A proline sits in a loop at one edge of this site on translation initiation factor IF-1 from Campylobacter jejuni. Beside it, the target's strands present a patch of isoleucines and leucines, bordered by aspartates. A 92-residue minibinder was modelled against this surface and varied round by round, each variant being compared with the baseline, the best design up to that point. Every structure and every shift in binding described here came from computation, not measurement.

Target sequence: MAKDDVIEIDGTVLEALPNANFKVELDNKHVILCHIAGKMRMHYIRIMPGDKVKVELTPYSLDKGRITFRYK

Starting binder: SEEEQRRKFFRMFRRIIRRFEEGGRYFSEEDWRMIFDLFRRVAEEPLSRSILLMMMFLMDYFLEQSKKQDLEKYERFMEYYRRVKRKAEALQ

Backbone model:
């Protein structure tokens, strides 16, 4: 899968789930399941309900996203 | 092919999003024109239900942002969105 087949949409974390998964409300008002990117896990970045995050989406699975950045 | 159409529309959406964010989350007149053309194409072109559903998910972003900035343009975009929704429902 080429890197140019992704988009990034901001969202707000609603709920933390098991195995570093999260419910995120995107700026398009859709709520999707997201997982944290491996790099963020390696750097021990914690995601909490209420956090603003950047979510990466592909054209093939819009009900699942990847959190790649946490805003302050 | 369906794959080529999916990637084409996904990339059209992505191009507009990048312009919006680089422009400080404000839609220029050029951006509105690009969004309108995107909505029109999704409504008019023969697309699979899967692609229509993808585009409805993505189009919701523009609907939410346009509502905050220009109700007239929002209402015009909603007309195309309703056509897309009916089209997707008719396919399944």
């Amino acid at each position: 899968m080429a890197k140019d087949d992704v988009i990034e949409i901001d969202g707000t974390v609603l709920e933390a789930l098991p195995n570093a998964n999260f419910k995120v409300e995107l700026d398009n008002k859709h709520v999707i399941l997201c997982h944290i990117a491996g790099k963020m896990r390696m750097h021990y970045i914690r995601i909490m309900p209420g956090d603003k995050v950047k979510v990466e989406l592909t054209p093939y699975s819009l009900d699942k996203g990847r959190i790649t950045f946490r805003y302050k | 092919s369906e794959e080529e159409q999916r990637r084409k529309f996904f990339r059209m959406f992505r191009r507009i999003i990048r312009r919006f964010e680089e422009g400080g989350r404000y839609f220029s007149e050029e951006d509105w024109r690009m969004i309108f053309d995107l909505f029109r194409r999704v409504a008019e072109e023969p697309l699979s239900r899967s692609i229509l559903l993808m585009m409805m998910f993505l189009m919701d972003y523009f609907l939410e942002q346009s509502k905050k900035q220009d109700l007239e343009k929002y209402e015009r975009f909603m007309e195309y969105y309703r056509r897309v929704k009916r089209k997707a429902e008719a396919l399944q």

At the start, the binder's first helix lay along target residues Asp4 to Ile7 and the Pro59 loop. Its third helix covered the target's Leu26, Leu57 and Leu62 and reached the turn around Asn28.

Round 1 tried F10Y in the first helix, and our model estimated that it diminished binding. The binder's Phe10 had rested against the target's Asp5, Val6, Ile7, Thr58 and Pro59. Tyrosine added a hydrogen bond to the Val6 backbone but stayed in touch with only Val6 and Ile7. Satisfying the hydroxyl may have drawn the ring away from the proline loop.

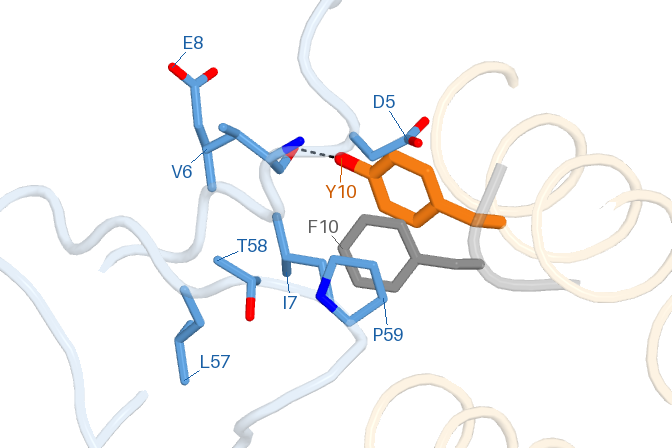
F10Y, with the old side chain in gray, the new one in orange, and target residues including Val6, Ile7 and Pro59 in blue. Each close-up shows one of several predicted models, with close polar atoms joined by dashes; some don't hold up in repeat predictions, and the text doesn't count them.

With R14L in round 2, affinity was predicted to fall. The binder's Arg14, a turn further along the helix, had donated hydrogen bonds to the target backbone at Asp4 and Val6 while leaning on Ile7. Leucine touched the same residues, but its hydrocarbon side chain could form no such bonds, which probably explained the loss.

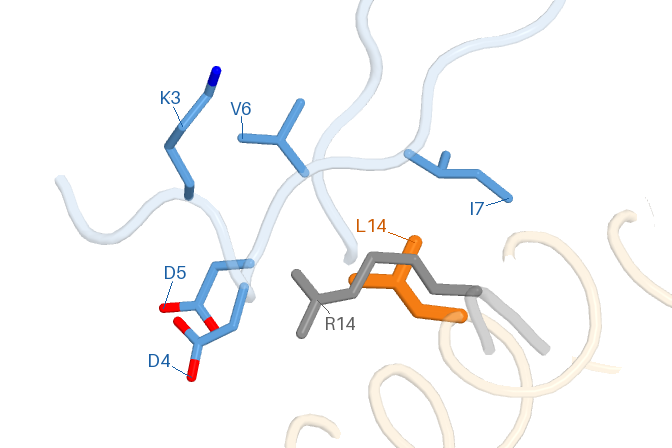
R14L beside target residues Asp4, Val6 and Ile7.

In silico, the affinity of round 3's F10A variant declined relative to the baseline. Alanine still met the target's Ile7 and Pro59 but gave up Asp5, Val6 and Thr58. New contacts elsewhere, including binder Leu58 against target Ile7, apparently could not make up for the missing ring.

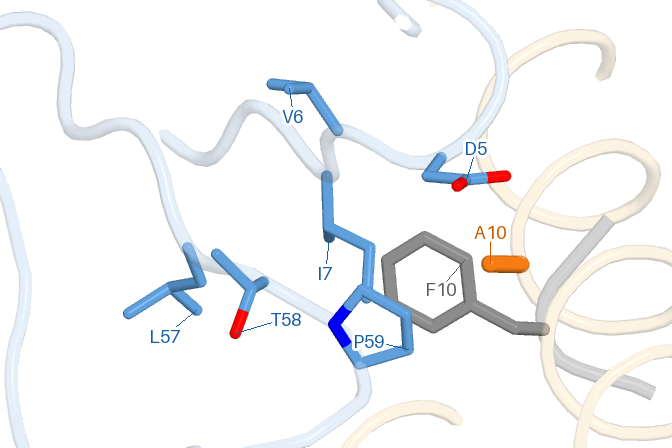
F10A among target residues Asp5, Ile7, Thr58 and Pro59.

Carrying F57P in round 4, the binder was expected to attach far less firmly. Its Phe57, in the third helix, had nestled among the target's Leu26, His30, Ile32, Leu57 and Leu62, with a backbone hydrogen bond to Asn28. The variant could not be placed reliably on the target. Proline removed the ring and may also have distorted the helix.

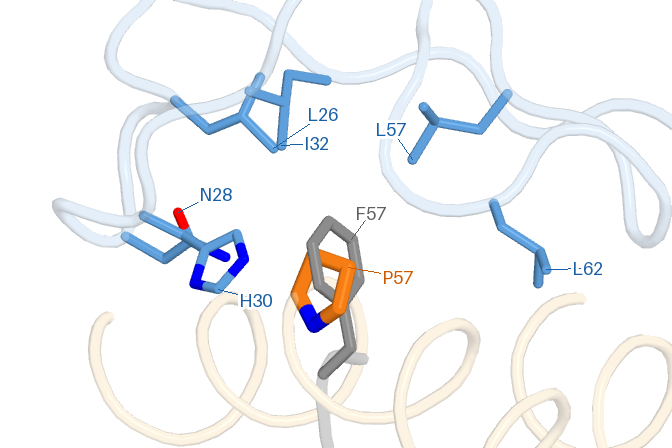
F57P with target residues Leu26, His30, Leu57 and Leu62.

Round 5 brought F13K, and the computed verdict was a badly impaired binder. Phe13, in the binder's first helix, had lain against the target's Ile7. A charge next to that nonpolar side chain could be costly, but the variant gave no dependable complex in which to check the idea.

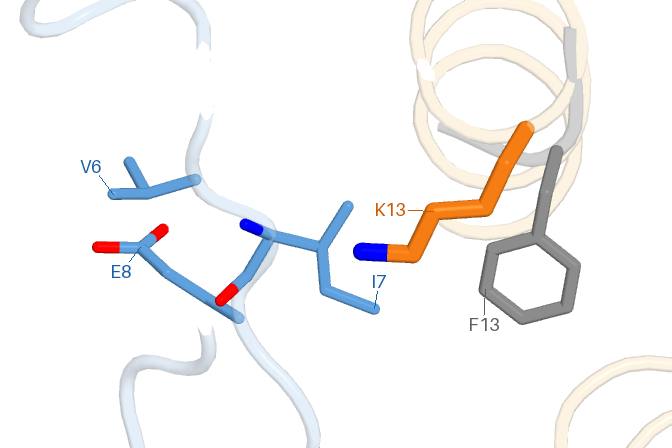
F13K laid onto the earlier design's pose, near target residues Val6, Ile7 and Glu8.

For E64W in round 6, our model estimated weaker binding. Glu64, on the binder's third helix, had touched the target's Asn28 and Lys29, and tryptophan kept only Lys29. A bulky aromatic group seemed a poor match for this polar turn.

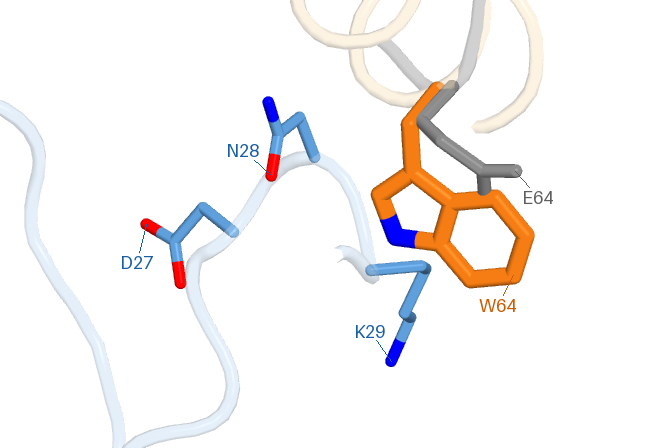
E64W next to target residues Asp27, Asn28 and Lys29.

With F10W in round 7, predicted affinity rose, and the variant became the new baseline. Tryptophan kept all of phenylalanine's target partners, extended to Leu57 and Leu62, and formed a hydrogen bond to the Asp5 backbone. Elsewhere, binder Leu58 met target Ile7, while binder Phe57 lost target Ile32. The larger indole probably filled the hydrophobic patch better, and its ring NH offered a polar bond without sacrificing the proline loop.

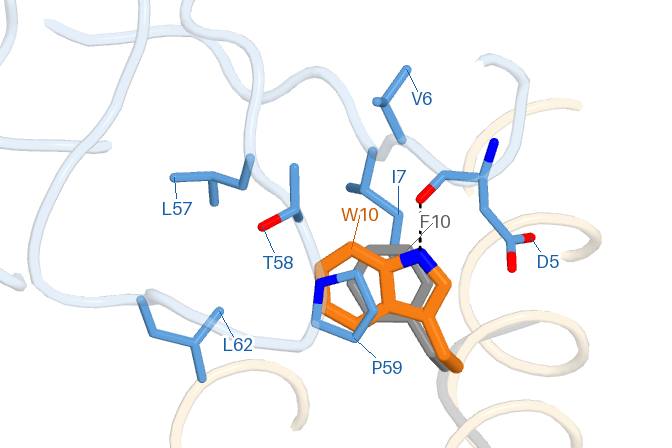
F10W among target residues Asp5, Ile7, Leu57, Pro59 and Leu62.

In round 8, the E64S variant's computed affinity was on par with the baseline, so the replacement was not kept. Serine traded glutamate's contacts with the target's Asn28 and Lys29 for a hydrogen bond to the Asp27 backbone, and binder Arg14 picked up one to target Val6. The exchange appeared roughly even.

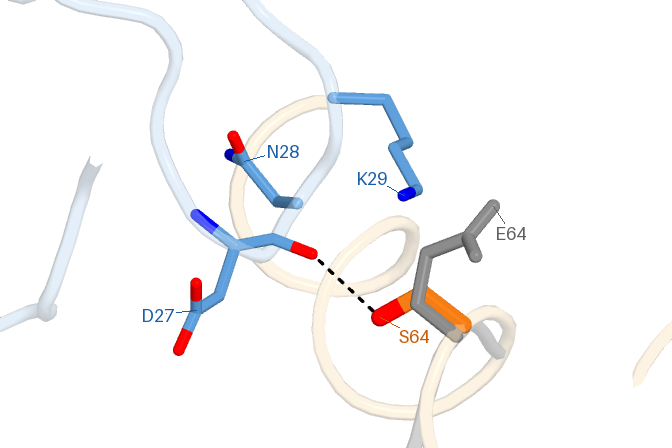
E64S beside target residues Asp27, Asn28 and Lys29.

Carrying F13A/Y61A in round 9, the binder was predicted to attach more firmly, and both replacements entered the baseline. Binder Phe13 by now only grazed the target's Ile7, as did the alanine replacing it. In the third helix, Tyr61 had rested on the target's Ile9 and Asp27, whereas Ala61 just brushed Asn28. These contacts did not explain the gain, and this round alone could not assign it to either replacement.

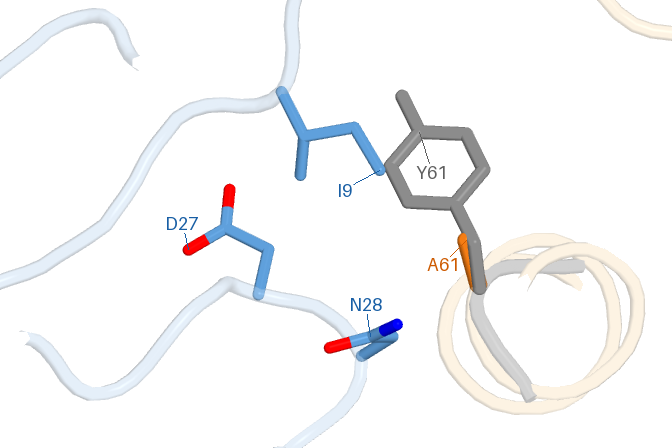
Y61A with target residues Ile9, Asp27 and Asn28.

Round 10 tested R25N/F57Q, and the predicted verdict was a much poorer binder. Arg25, in a binder loop, had formed salt bridges with the target's Asp10 and Asp27, while binder Phe57 had sat among the target's leucines. No trustworthy arrangement emerged for the variant. Losing the charge, putting a polar amide on a greasy surface, or both could have been responsible.

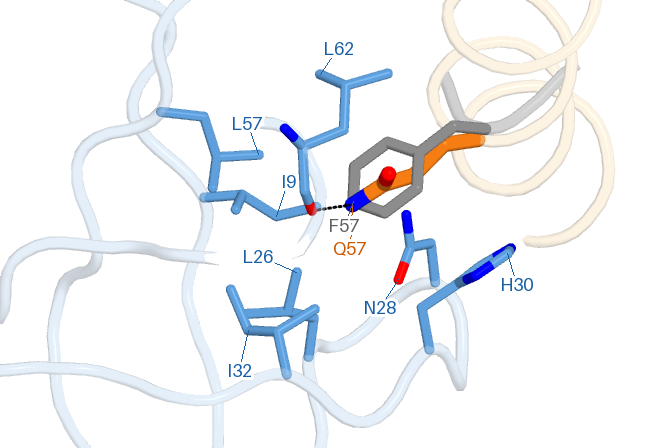
F57Q among target residues Leu26, His30, Leu57 and Leu62.

Our model estimated that D60H, in round 11, sharply diminished binding. Asp60, on the binder's third helix, had touched and hydrogen-bonded to the target's His30. Histidine did both too and also reached Asn28, so the contacts alone did not account for the drop. Possibly a carboxylate was a much better partner for His30 than another imidazole.

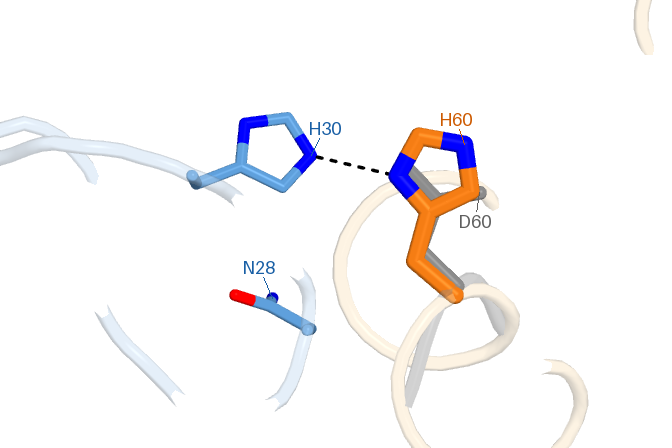
D60H facing target residues Asn28 and His30.

With the reversal W10F in round 12, affinity was expected to fall steeply. Phenylalanine touched the target's Val6 but lost Leu57, Leu62 and the bond to the Asp5 backbone. Binder Glu3 also lost its hydrogen bond to target Tyr60, and target Asp10 parted from both its salt-bridge partner, binder Arg25, and the like-charged binder Glu21. The result reinforced the case for the indole.

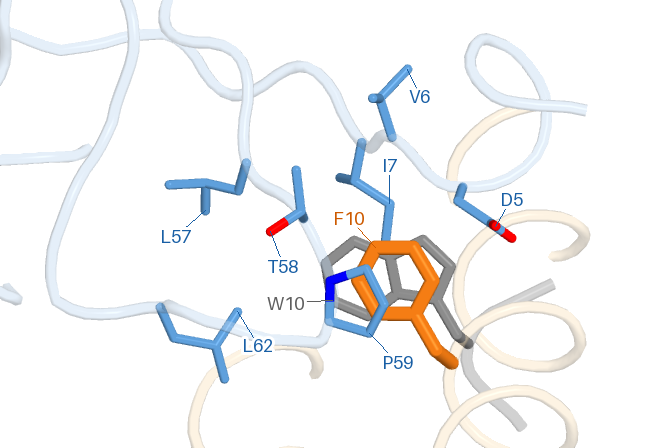
W10F with target residues Asp5, Leu57, Pro59 and Leu62.

In silico, the affinity of round 13's R6K/W10Y variant dropped far below the baseline. In the binder's first helix, Arg6 had lain across the target's Pro59 and Tyr60, and Trp10 had spanned from Asp5 to Leu62. The model could not settle on a bound position for the variant. Tyrosine's earlier showing made W10Y a suspect, but the share due to R6K remained unknown.

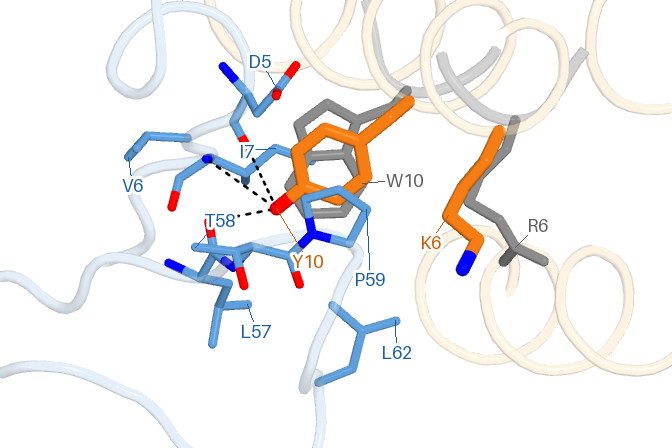
R6K/W10Y, with target residues including Asp5, Ile7 and Pro59.

Carrying A61I in round 14, the binder was predicted to hold on about as firmly as before, and Ala61 stayed. Where alanine had skimmed the target's Asn28, isoleucine pressed against both Asn28 and Ile9. Extra nonpolar contact alone did not seem enough to help here.

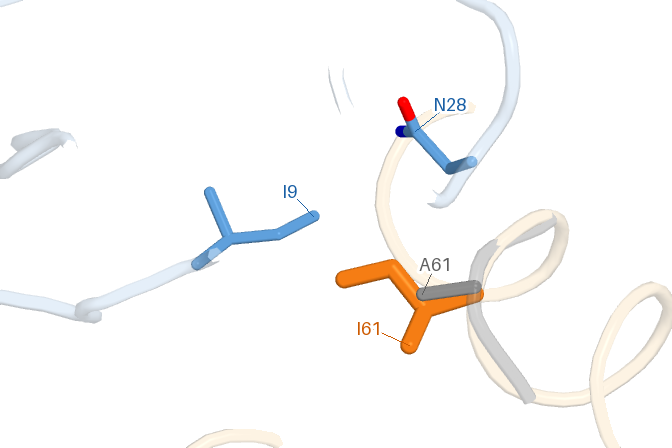
A61I beside target residues Ile9 and Asn28.

For F57T in round 15, the computed verdict was a severely impaired binder. The ring that had covered the target's Leu26, His30, Leu57 and Leu62 was gone, and no convincing complex formed. Threonine, being small and partly polar, probably could not span that surface. As with proline and glutamine, the common thread was the loss of a large hydrophobic side chain.

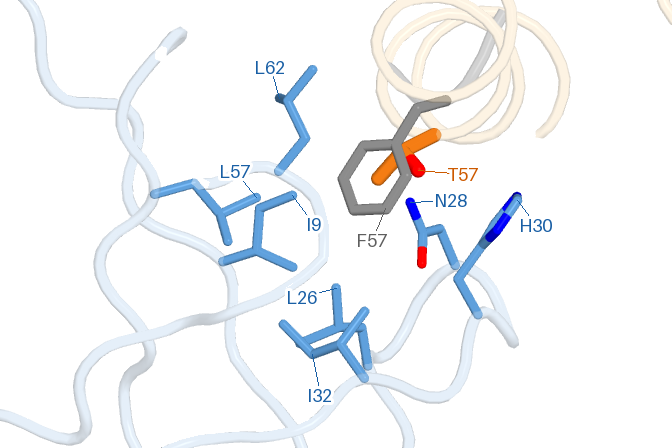
F57T among target residues Leu26, His30, Leu57 and Leu62.

Our model estimated that A61Y boosted binding in round 16, making this the new baseline. In place of alanine's faint touch on the target's Asn28, the restored tyrosine lay against Ile9, Asp27 and Asn28. Its long, polar-tipped ring may have suited this border between greasy strand and polar loop better than isoleucine had. Since undoing Y61A helped, round 9's gain most likely came from F13A.

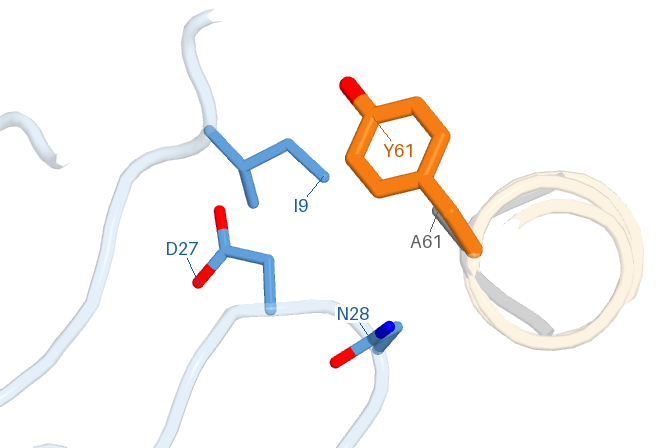
A61Y with target residues Ile9, Asp27 and Asn28.

With R11H in round 17, predicted affinity held steady, and the baseline was unchanged. Arg11, in the binder's first helix, had made a salt bridge with the target's Asp5. Histidine instead formed hydrogen bonds to Asp5 and the Asp4 backbone, while binder Trp10 and Arg14 gained contact with target Val6. Together these seemed to offset the lost charge pair.

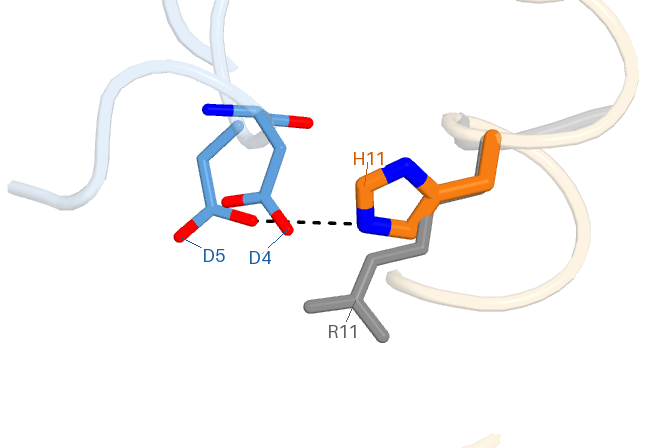
R11H next to target residues Asp4 and Asp5.

In round 18, the R6Y/F57T variant's modelled affinity fell well short of the baseline, by a large margin. The replacements removed the arginine lying on the target's Pro59 and Tyr60 and the ring seated among its leucines, leaving the binder's placement uncertain. F57T had been very damaging alone, so little could be learned about R6Y.

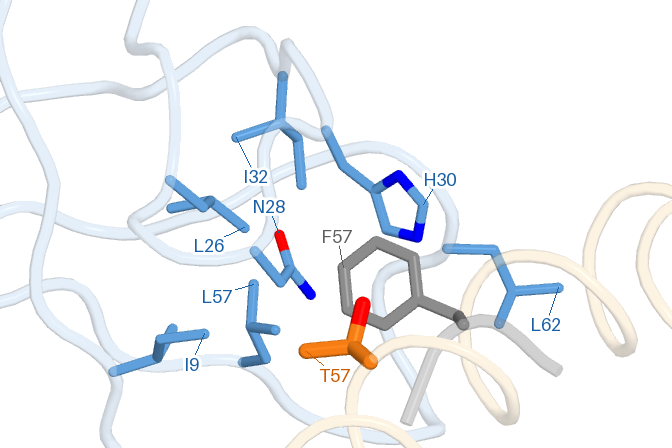
F57T near target residues Leu26, Asn28, His30 and Leu62.

Carrying R14Q in round 19, the binder was expected to attach with about equal firmness, and Arg14 was retained. Arginine had bonded to the target's Asp4 backbone and touched Asp4 and Ile7. Glutamine bonded to the backbone at Asp4 and Val6 and still met Ile7. Set beside the leucine result, this suggested that hydrogen bonding mattered more here than positive charge.

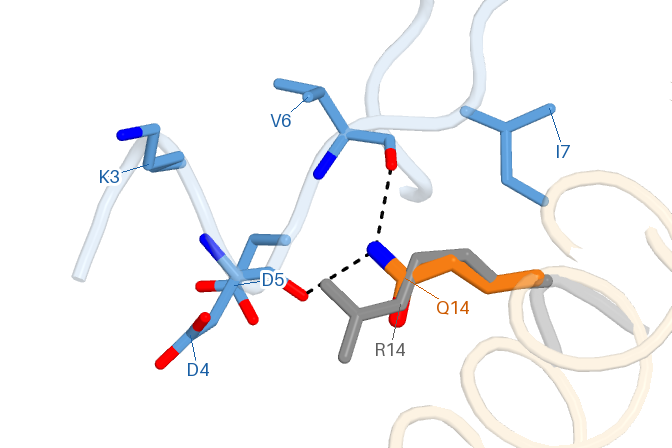
R14Q alongside target residues Asp4, Val6 and Ile7.

The best design overall was the round 16 variant, which differed from the start by F10W/F13A. It was predicted to bind far better than the starting binder, and its interface was modelled with confidence.

Final binder: SEEEQRRKFWRMARRIIRRFEEGGRYFSEEDWRMIFDLFRRVAEEPLSRSILLMMMFLMDYFLEQSKKQDLEKYERFMEYYRRVKRKAEALQ

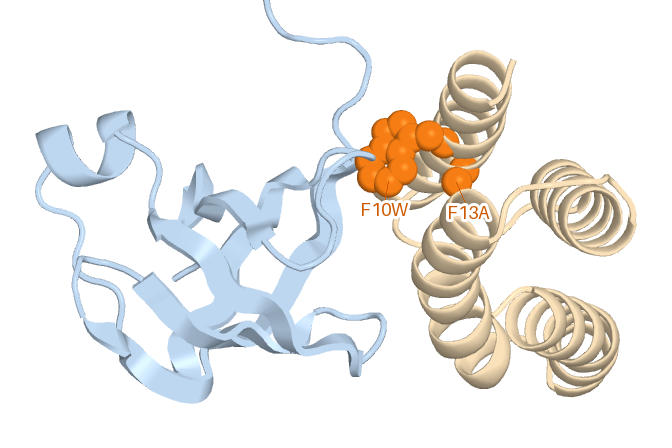
The final complex, with the target in pale blue, the binder in pale orange and the side chains changed by F10W/F13A as orange spheres.

For this target, the predictions favored a large aromatic anchor on each contacting helix. At binder position 10, tryptophan reached the target's Ile7, Leu57, Pro59 and Leu62 while bonding to the Asp5 backbone, and phenylalanine, tyrosine and alanine all ranked lower. At binder position 57, phenylalanine covered the target's leucines and His30, and every variant lacking it fared far worse. Nearby, the model preferred aspartate to histidine at binder position 60, facing target His30, and tyrosine at position 61, over target Ile9 and the Asn28 turn.

Around those anchors, the predictions favored polar side chains but allowed some choice: arginine or histidine at binder position 11, arginine or glutamine at 14, and glutamate or serine at 64. Position 13 did best as a small alanine, for reasons the contacts left unclear. The changes to avoid were a smaller or polar residue at either anchor, lysine at 13, a side chain unable to hydrogen-bond at 14, and a bulky ring at 64.